The target is a heavy metal-binding domain-containing protein from Neolewinella, possibly a single domain of it.

Target sequence: MLTTTVDQLTTHHITQYLGVVSGSSIIGGEERGLLAAALGAAADGIPAPYERLEREARLRAMDHMRQQAELVGGQAIVGLQIKHELLDASRQITLVLALGTAVKLQGW

Starting minibinder sequence: MSDDDDDENKKVLKKIKAKAKKREKAVNRQLKPFYNQELKNAVTEEERKEIRKNEKLVLDEHEKDYKENLKEVEKIVKGQ

Folding the sequences together gives this model.
């Protein structure tokens, strides 16, 4: 699904605004869960770089947002915002939130 | 492990849940005016039913994300 940070698409006409959609995730959450399960089988693995964990969390949040857009019949998302919220500093628990507006495009 | 560690985990989880809930409420505040306006614009009861159905789908999916995130947070806090 086409997704952009601007409120308009220069290559497509928006025919309908369907409302705000969102998705969220925890940075490293899936990998931390997998790591906890694998602690008894620890290996010489190098921990994933933070930038990769952040990117993957951001993509998960955006995927959940796109799923909401599909449920309401959206064809694109405009006005994308990515927000990070520190939930706990001592354990480095950060929420990634994706927000956007689902739209319909002229049907070509 | 001691009751003090279990109490500390509960306090940390409570703080995290409160922050996450505030974020969830902020998202919901952005969603509801859109659906309320669509309900006011609707002419037929069938249109109103579809609007309510779509709002419920979006809110349920957001709640699902929130619950999955809390599960991951609980694993992190308890795996310390």
């Amino acid at each position: 699904m086409l997704t952009t940070t601007v409120d308009q698409l220069t290559t497509h006409h928006i025919t309908q605004y369907l409302g705000v959609v969102s998705g969220s995730s925890i940075i490293g959450g899936e990998e931390r869960g997998l790591l906890a399960a694998a602690l008894g089988a620890a290996a010489d693995g190098i921990p994933a770089p933070y930038e990769r964990l952040e990117r993957e969390a951001r993509l998960r949040a955006m995927d959940h947002m796109r799923q909401q857009a599909e449920l309401v019949g959206g064809q694109a998302i405009v006005g994308l915002q990515i927000k990070h919220e520190l939930l706990d500093a001592s354990r480095q628990i950060t929420l990634v939130l994706a927000l956007g507006t689902a739209v319909k495009l002229q049907g070509w | 492990m001691s009751d003090d560690d279990d109490d500390e985990n509960k306090k940390v989880l409570k703080k995290i849940k409160a922050k996450a809930k505030k974020r969830e409420k902020a998202v919901n505040r952005q969603l509801k005016p859109f659906y309320n306006q669509e309900l006011k614009n609707a002419v037929t009861e069938e249109e109103r039913k579809e609007i309510r159905k779509n709002e419920k789908l979006v809110l349920d999916e957001h709640e699902k994300d929130y619950k999955e995130n809390l599960k991951e947070v609980e694993k992190i806090v308890k795996g310390q």

None of these binders was made or tested, so every structure and binding effect described here is a prediction.

The first trial introduced V12W and I76W into the starting binder, the initial reference, and predicted affinity decreased. V12 had rested against the target's R91, and I76 against its I93. The tryptophans reached further: W12 hydrogen-bonded to target D88, and W76 spread over G29, R32, R91 and I93. However, the binder's R23 lost contact with target L97, and its V73 with target I93. The large rings may have displaced their neighbours, though neither could be blamed alone.

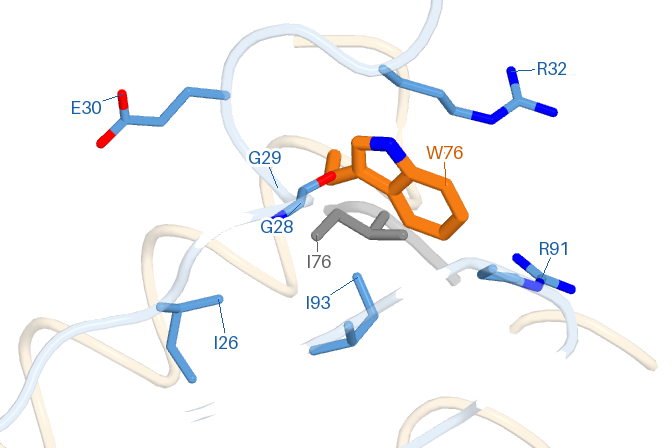
I76W near target G29, R32, R91 and I93, with the old side chain in gray, the new one in orange and target residues in blue. In every panel, a dashed line is a polar contact in that particular model; the text goes by what most predictions agree on, which may be fewer bonds.

Trial 2 paired N54D with D65H, giving a binder less likely to bind, by the model. Both positions lie in the binder's second helix. N54 had touched target V72, whereas D54 only grazed L71. D65 had hydrogen-bonded to target H64 and to the backbone of target S24, while H65 stayed against H64 without either bond. Lost hydrogen bonds or a charge beside a hydrophobic patch could each have contributed. Both edits were dropped.

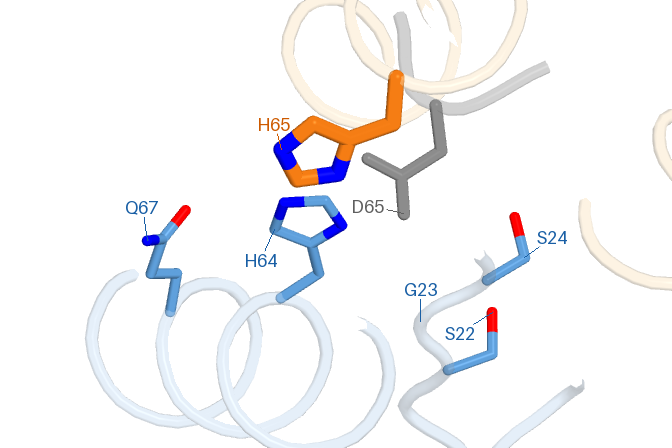
D65H beside target S22, S24 and H64.

In trial 3, I16A in the first helix increased predicted affinity. I16 had lain against target L87 and D88. Alanine kept the L87 contact, while the binder's V12 now reached D88 and its A20 reached L87. The smaller side chain probably let the helix settle closer to this target strand, even though binder E72 also came near the like-charged target E30. This design became the reference.

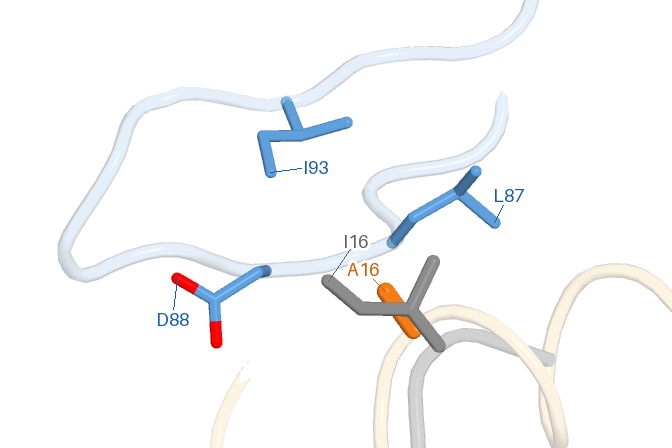
I16A with target L87, D88 and I93.

Trial 4 tested Q30R, which left predicted affinity about the same. Q30 had only skimmed target V20 and L99. Arginine placed a positive charge near target K83, a potentially repulsive pairing, but one that solvent may have screened at the edge of the interface. The reference kept Q30.

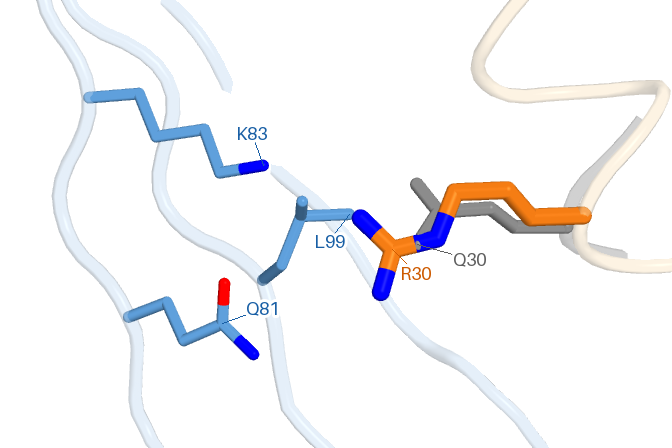
Q30R near target Q81, K83 and L99.

V27I, in trial 5, was expected neither to help nor to hurt. Valine and isoleucine both sat against target L97, and the extra carbon found no new partner. Either branched hydrophobic residue seemed to suit this spot, and valine stayed.

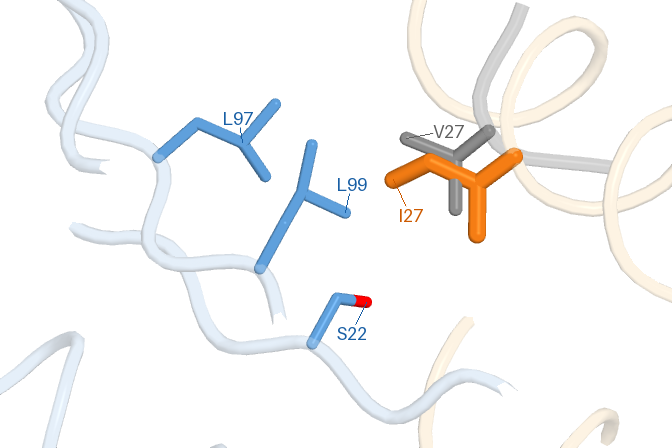
V27I with target S22, L97 and L99.

Trial 6 combined V73Q and I76F, and predicted affinity fell sharply. In the reference, V73 touched target I26 and I93, and I76 also touched I93, forming a hydrophobic cluster. The variant could not be placed reliably on the target, so its contacts were unknown. A polar amide in that cluster, a rigid ring crowding it, or both might have been responsible. Neither edit was kept.

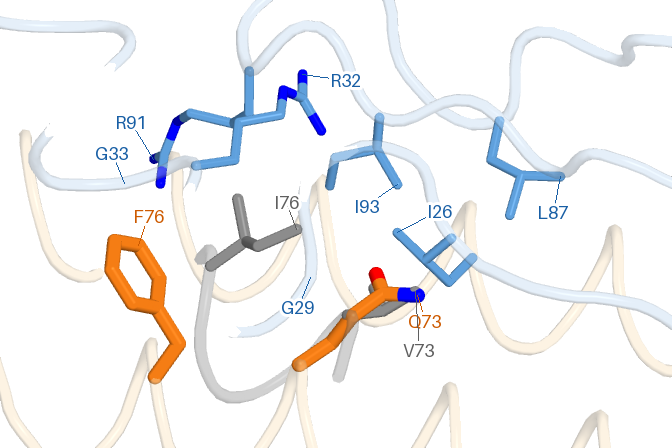
V73Q and I76F, laid onto the earlier design's pose, near target I26, R91 and I93.

With E61Y in trial 7, the binder was about as likely to bind as the reference, by the model. E61 had lain along Q68 and L71 of a target helix. Tyrosine kept those contacts, extended to H64 and Q67, and hydrogen-bonded to Q67. The added contacts did not explain the flat outcome, a reminder that a larger footprint need not be a better one. E61 remained.

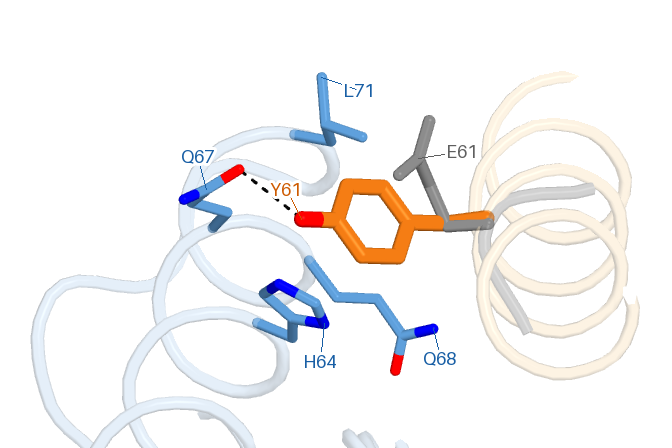
E61Y along target H64, Q67, Q68 and L71.

Trial 8 brought together R23F and N54Y, with no clear change in predicted affinity. R23 had formed a salt bridge with target E85 and touched L95. Phenylalanine gave up the bridge but contacted E85, L95 and L97, while Y54 met target V72 as asparagine had. Hydrophobic contact may have compensated for the lost charge pair, although the edits were not tested separately. The reference was unchanged.

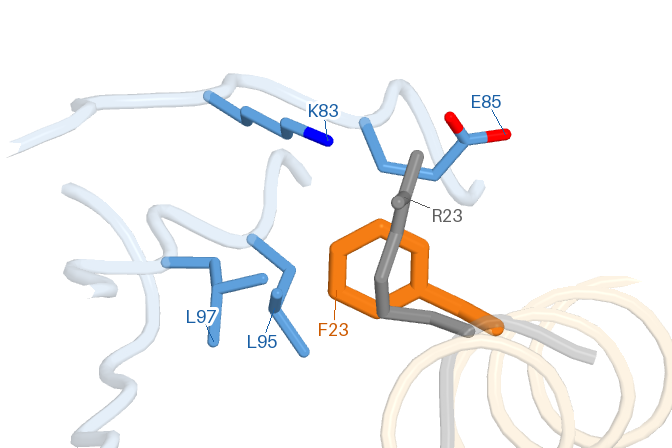
R23F among target K83, E85, L95 and L97.

In trial 9, V12I and A16T together made little predicted difference to binding. I12 touched target D88 and R91, just as valine had. T16 kept the contact with target L87 and added I93, but binder A20 lost L87, and binder E72 moved away from target G29 and E30. These gains and losses may have cancelled, and the pair was set aside.

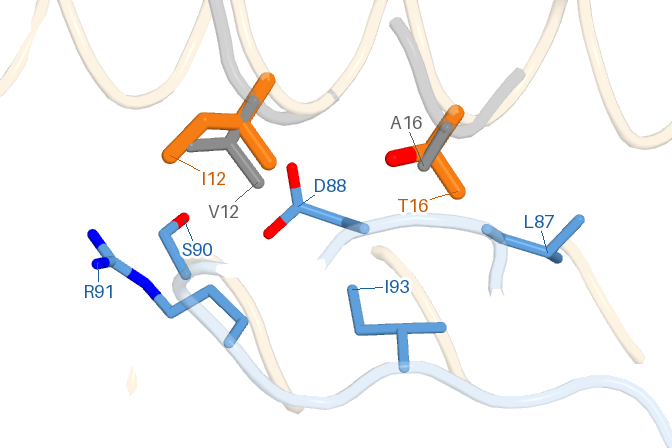
V12I and A16T beside target L87, D88, R91 and I93.

Trial 10 made the single edit D65Q, which was expected to help binding. Glutamine preserved the hydrogen bond to the backbone of target S24, while giving up aspartate's interactions with H64. An exposed strand backbone offers polar groups that a neutral amide can satisfy, and glutamine may have done so at a lower cost in shedding water than a charged aspartate. Q65 joined A16 in the new reference.

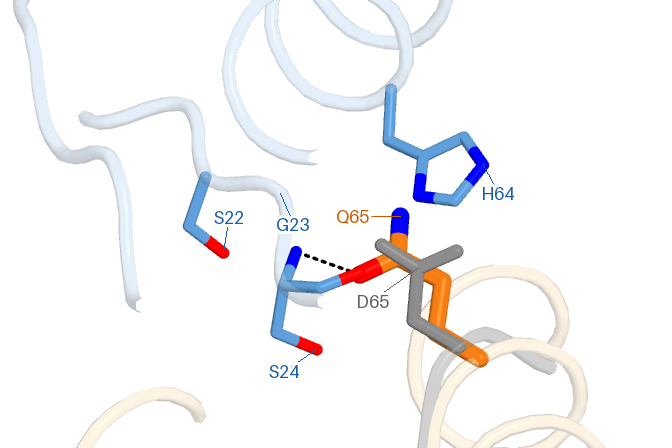
D65Q next to target S22, G23, S24 and H64.

Q65P and N69D followed in trial 11, leaving the binder far less likely to bind, by the model. Q65 had bonded to the backbone of target S24, and N69 had also hydrogen-bonded to S24 while touching S25 and I26. No dependable binding arrangement emerged for the variant. Proline cannot donate a hydrogen bond and tends to disrupt a helix, while aspartate replaces asparagine's donor group with a negative charge. Either change could have undone this polar contact, and both were discarded.

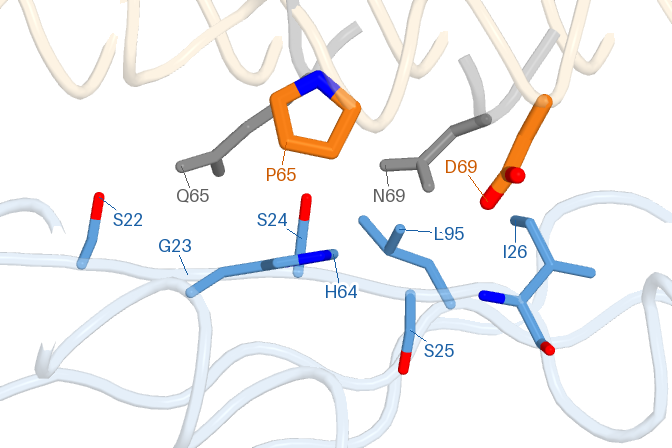
Q65P and N69D, laid onto the earlier design's pose, near target S24, S25, I26 and H64.

Trial 12 shortened a side chain near the end of the second helix with V77A, and predicted affinity decreased. The backbone hydrogen bond from this position to target R91 survived. Elsewhere, binder Q65 gained contact with target H64, and binder R23 approached the like-charged target K83. These shifts did not clearly account for the loss, though valine's bulk may have helped support the end of the helix. V77 was retained.

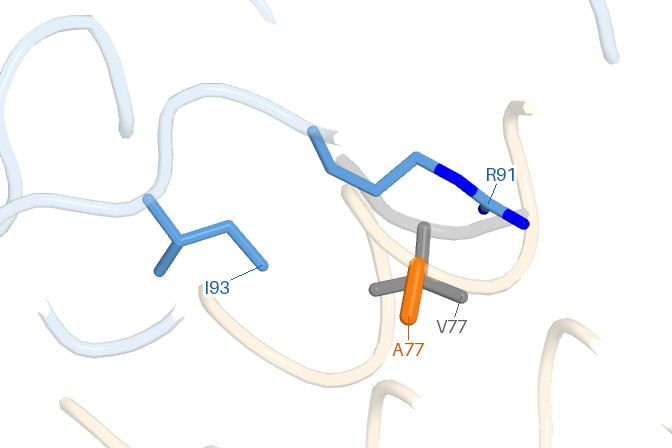
V77A with target R91 and I93.

For trial 13, the edits were E8L and K15G, and predicted affinity held roughly steady. Before and after, position 8 only brushed target R91 and position 15 only brushed target L87. Binder V27 picked up a contact with target L99. Both edited positions were probably too peripheral to matter much, and neither edit was carried forward.

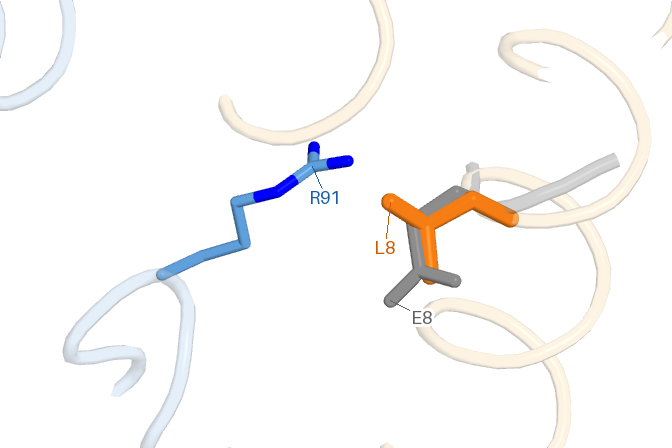
E8L near target R91.

Trial 14 tried A16Q, which was expected to hurt binding severely. Alanine had fitted against target L87, but with glutamine the model found no convincing position for the binder. A long polar side chain probably suited this close, hydrophobic site poorly. That reading agreed with alanine outperforming isoleucine, and with the small threonine being tolerated alongside V12I. The reference kept A16.

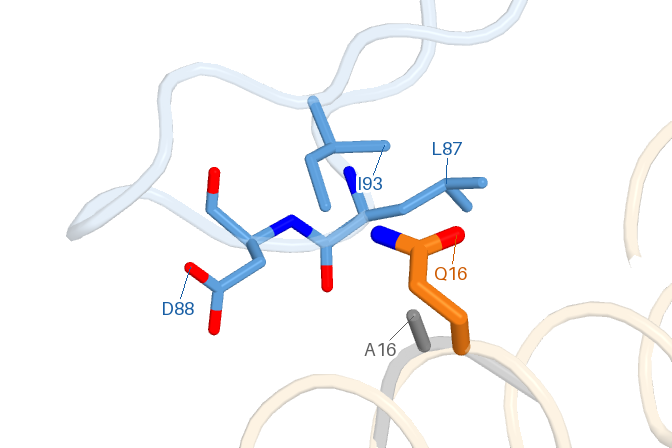
A16Q, laid onto the earlier design's pose, near target L87, D88 and I93.

G79R, near the binder's C-terminus, left predicted affinity essentially unchanged in trial 15. Glycine had lightly touched target A36, and arginine made similarly faint contact with L34, while binder I76 lost a contact with target R32. The added charge found no acidic partner, and the edit was not adopted.

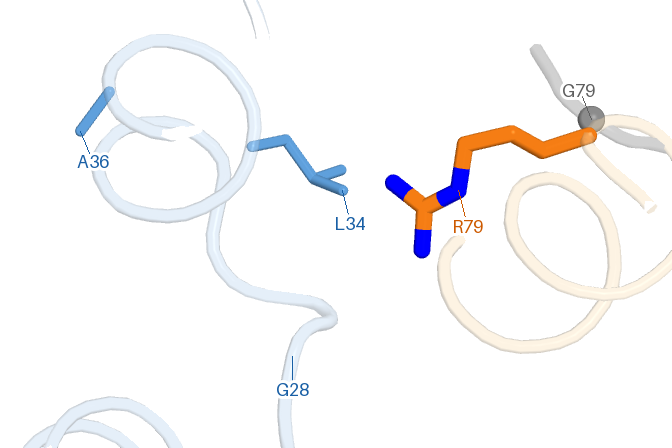
G79R near target G28, L34 and A36.

Trial 16 combined L31K with K75Y, and the binder became more likely to bind, by the model. L31 had rested against target V20. Lysine kept that contact and added hydrogen bonds to target S22 and Q68, while binder H62 lost its bonds to those same residues. Binder Q65 also regained contact with target H64. Position 75 stayed marginal, shifting from a faint contact with target G33 to one with R32. Lysine plausibly suited a site with a hydrophobic base and polar groups beyond it, but its contribution was not isolated. Both edits entered the reference.

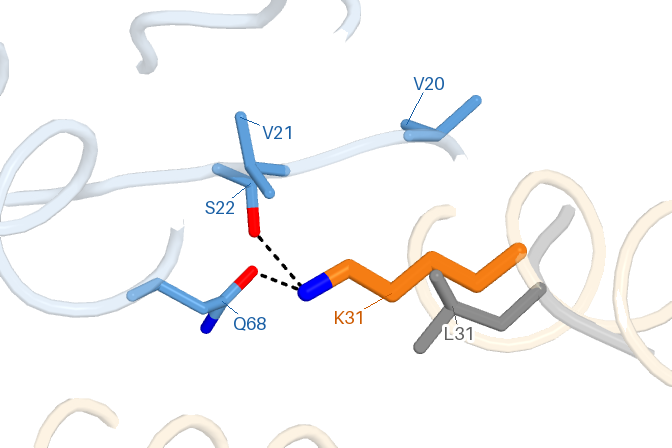
L31K with target V20, S22 and Q68.

In trial 17, I76L had no clear effect on predicted affinity. Isoleucine had contacted target I93, whereas leucine turned toward G28. One contact was apparently exchanged for another of similar value, and I76 stayed.

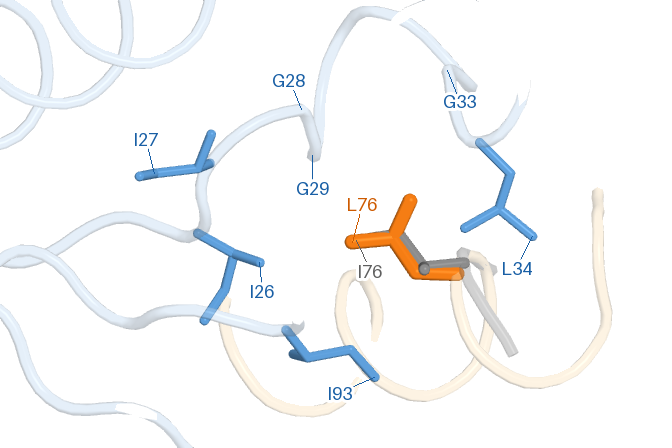
I76L among target I26, G28, G29 and I93.

The best design was the reference from trial 16, carrying I16A, L31K, D65Q and K75Y. It was far more likely to bind than the starting design, by the model, and its interface was predicted with confidence.

Final sequence: MSDDDDDENKKVLKKAKAKAKKREKAVNRQKKPFYNQELKNAVTEEERKEIRKNEKLVLDEHEKQYKENLKEVEYIVKGQ

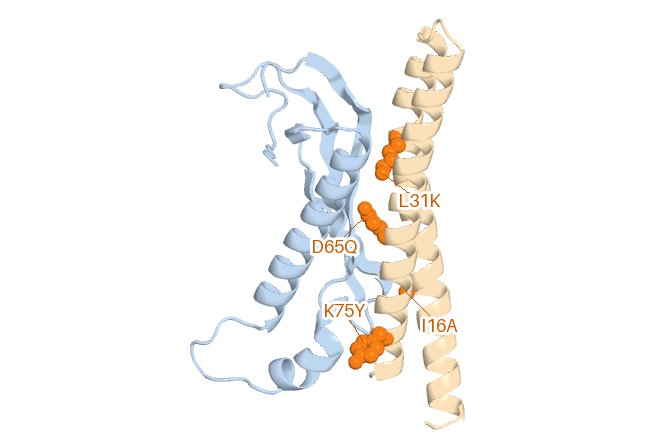
The final complex, with the target in pale blue, the binder in pale orange and the side chains that differ from the start as orange spheres.

Against this target, the predictions favored two helices fitting closely over its strands and the neighbouring helix. On the binder's first helix, that meant a small residue at position 16 against target L87, a modest hydrophobic one at 12 near D88 and R91, and valine or isoleucine at 27 against L97. R23 paired with target E85, although phenylalanine was tolerated in a double edit, and F34, never varied, covered target Y17 to G19. The favored design also used K31 to cross target V20 and reach S22 and Q68.

On the second helix, the predictions favored neutral amides at 65 and 69 to hydrogen-bond with target S24, aliphatic residues at 73 and 76 near the target's I26 and I93, and valine over alanine at 77. They argued against glutamine at 16 and against the tested combinations that put aromatic bulk at 76, a polar residue at 73, histidine or proline at 65, or aspartate at 54 or 69. Edits at the peripheral positions 8, 15, 30 and 79 offered no predicted gain.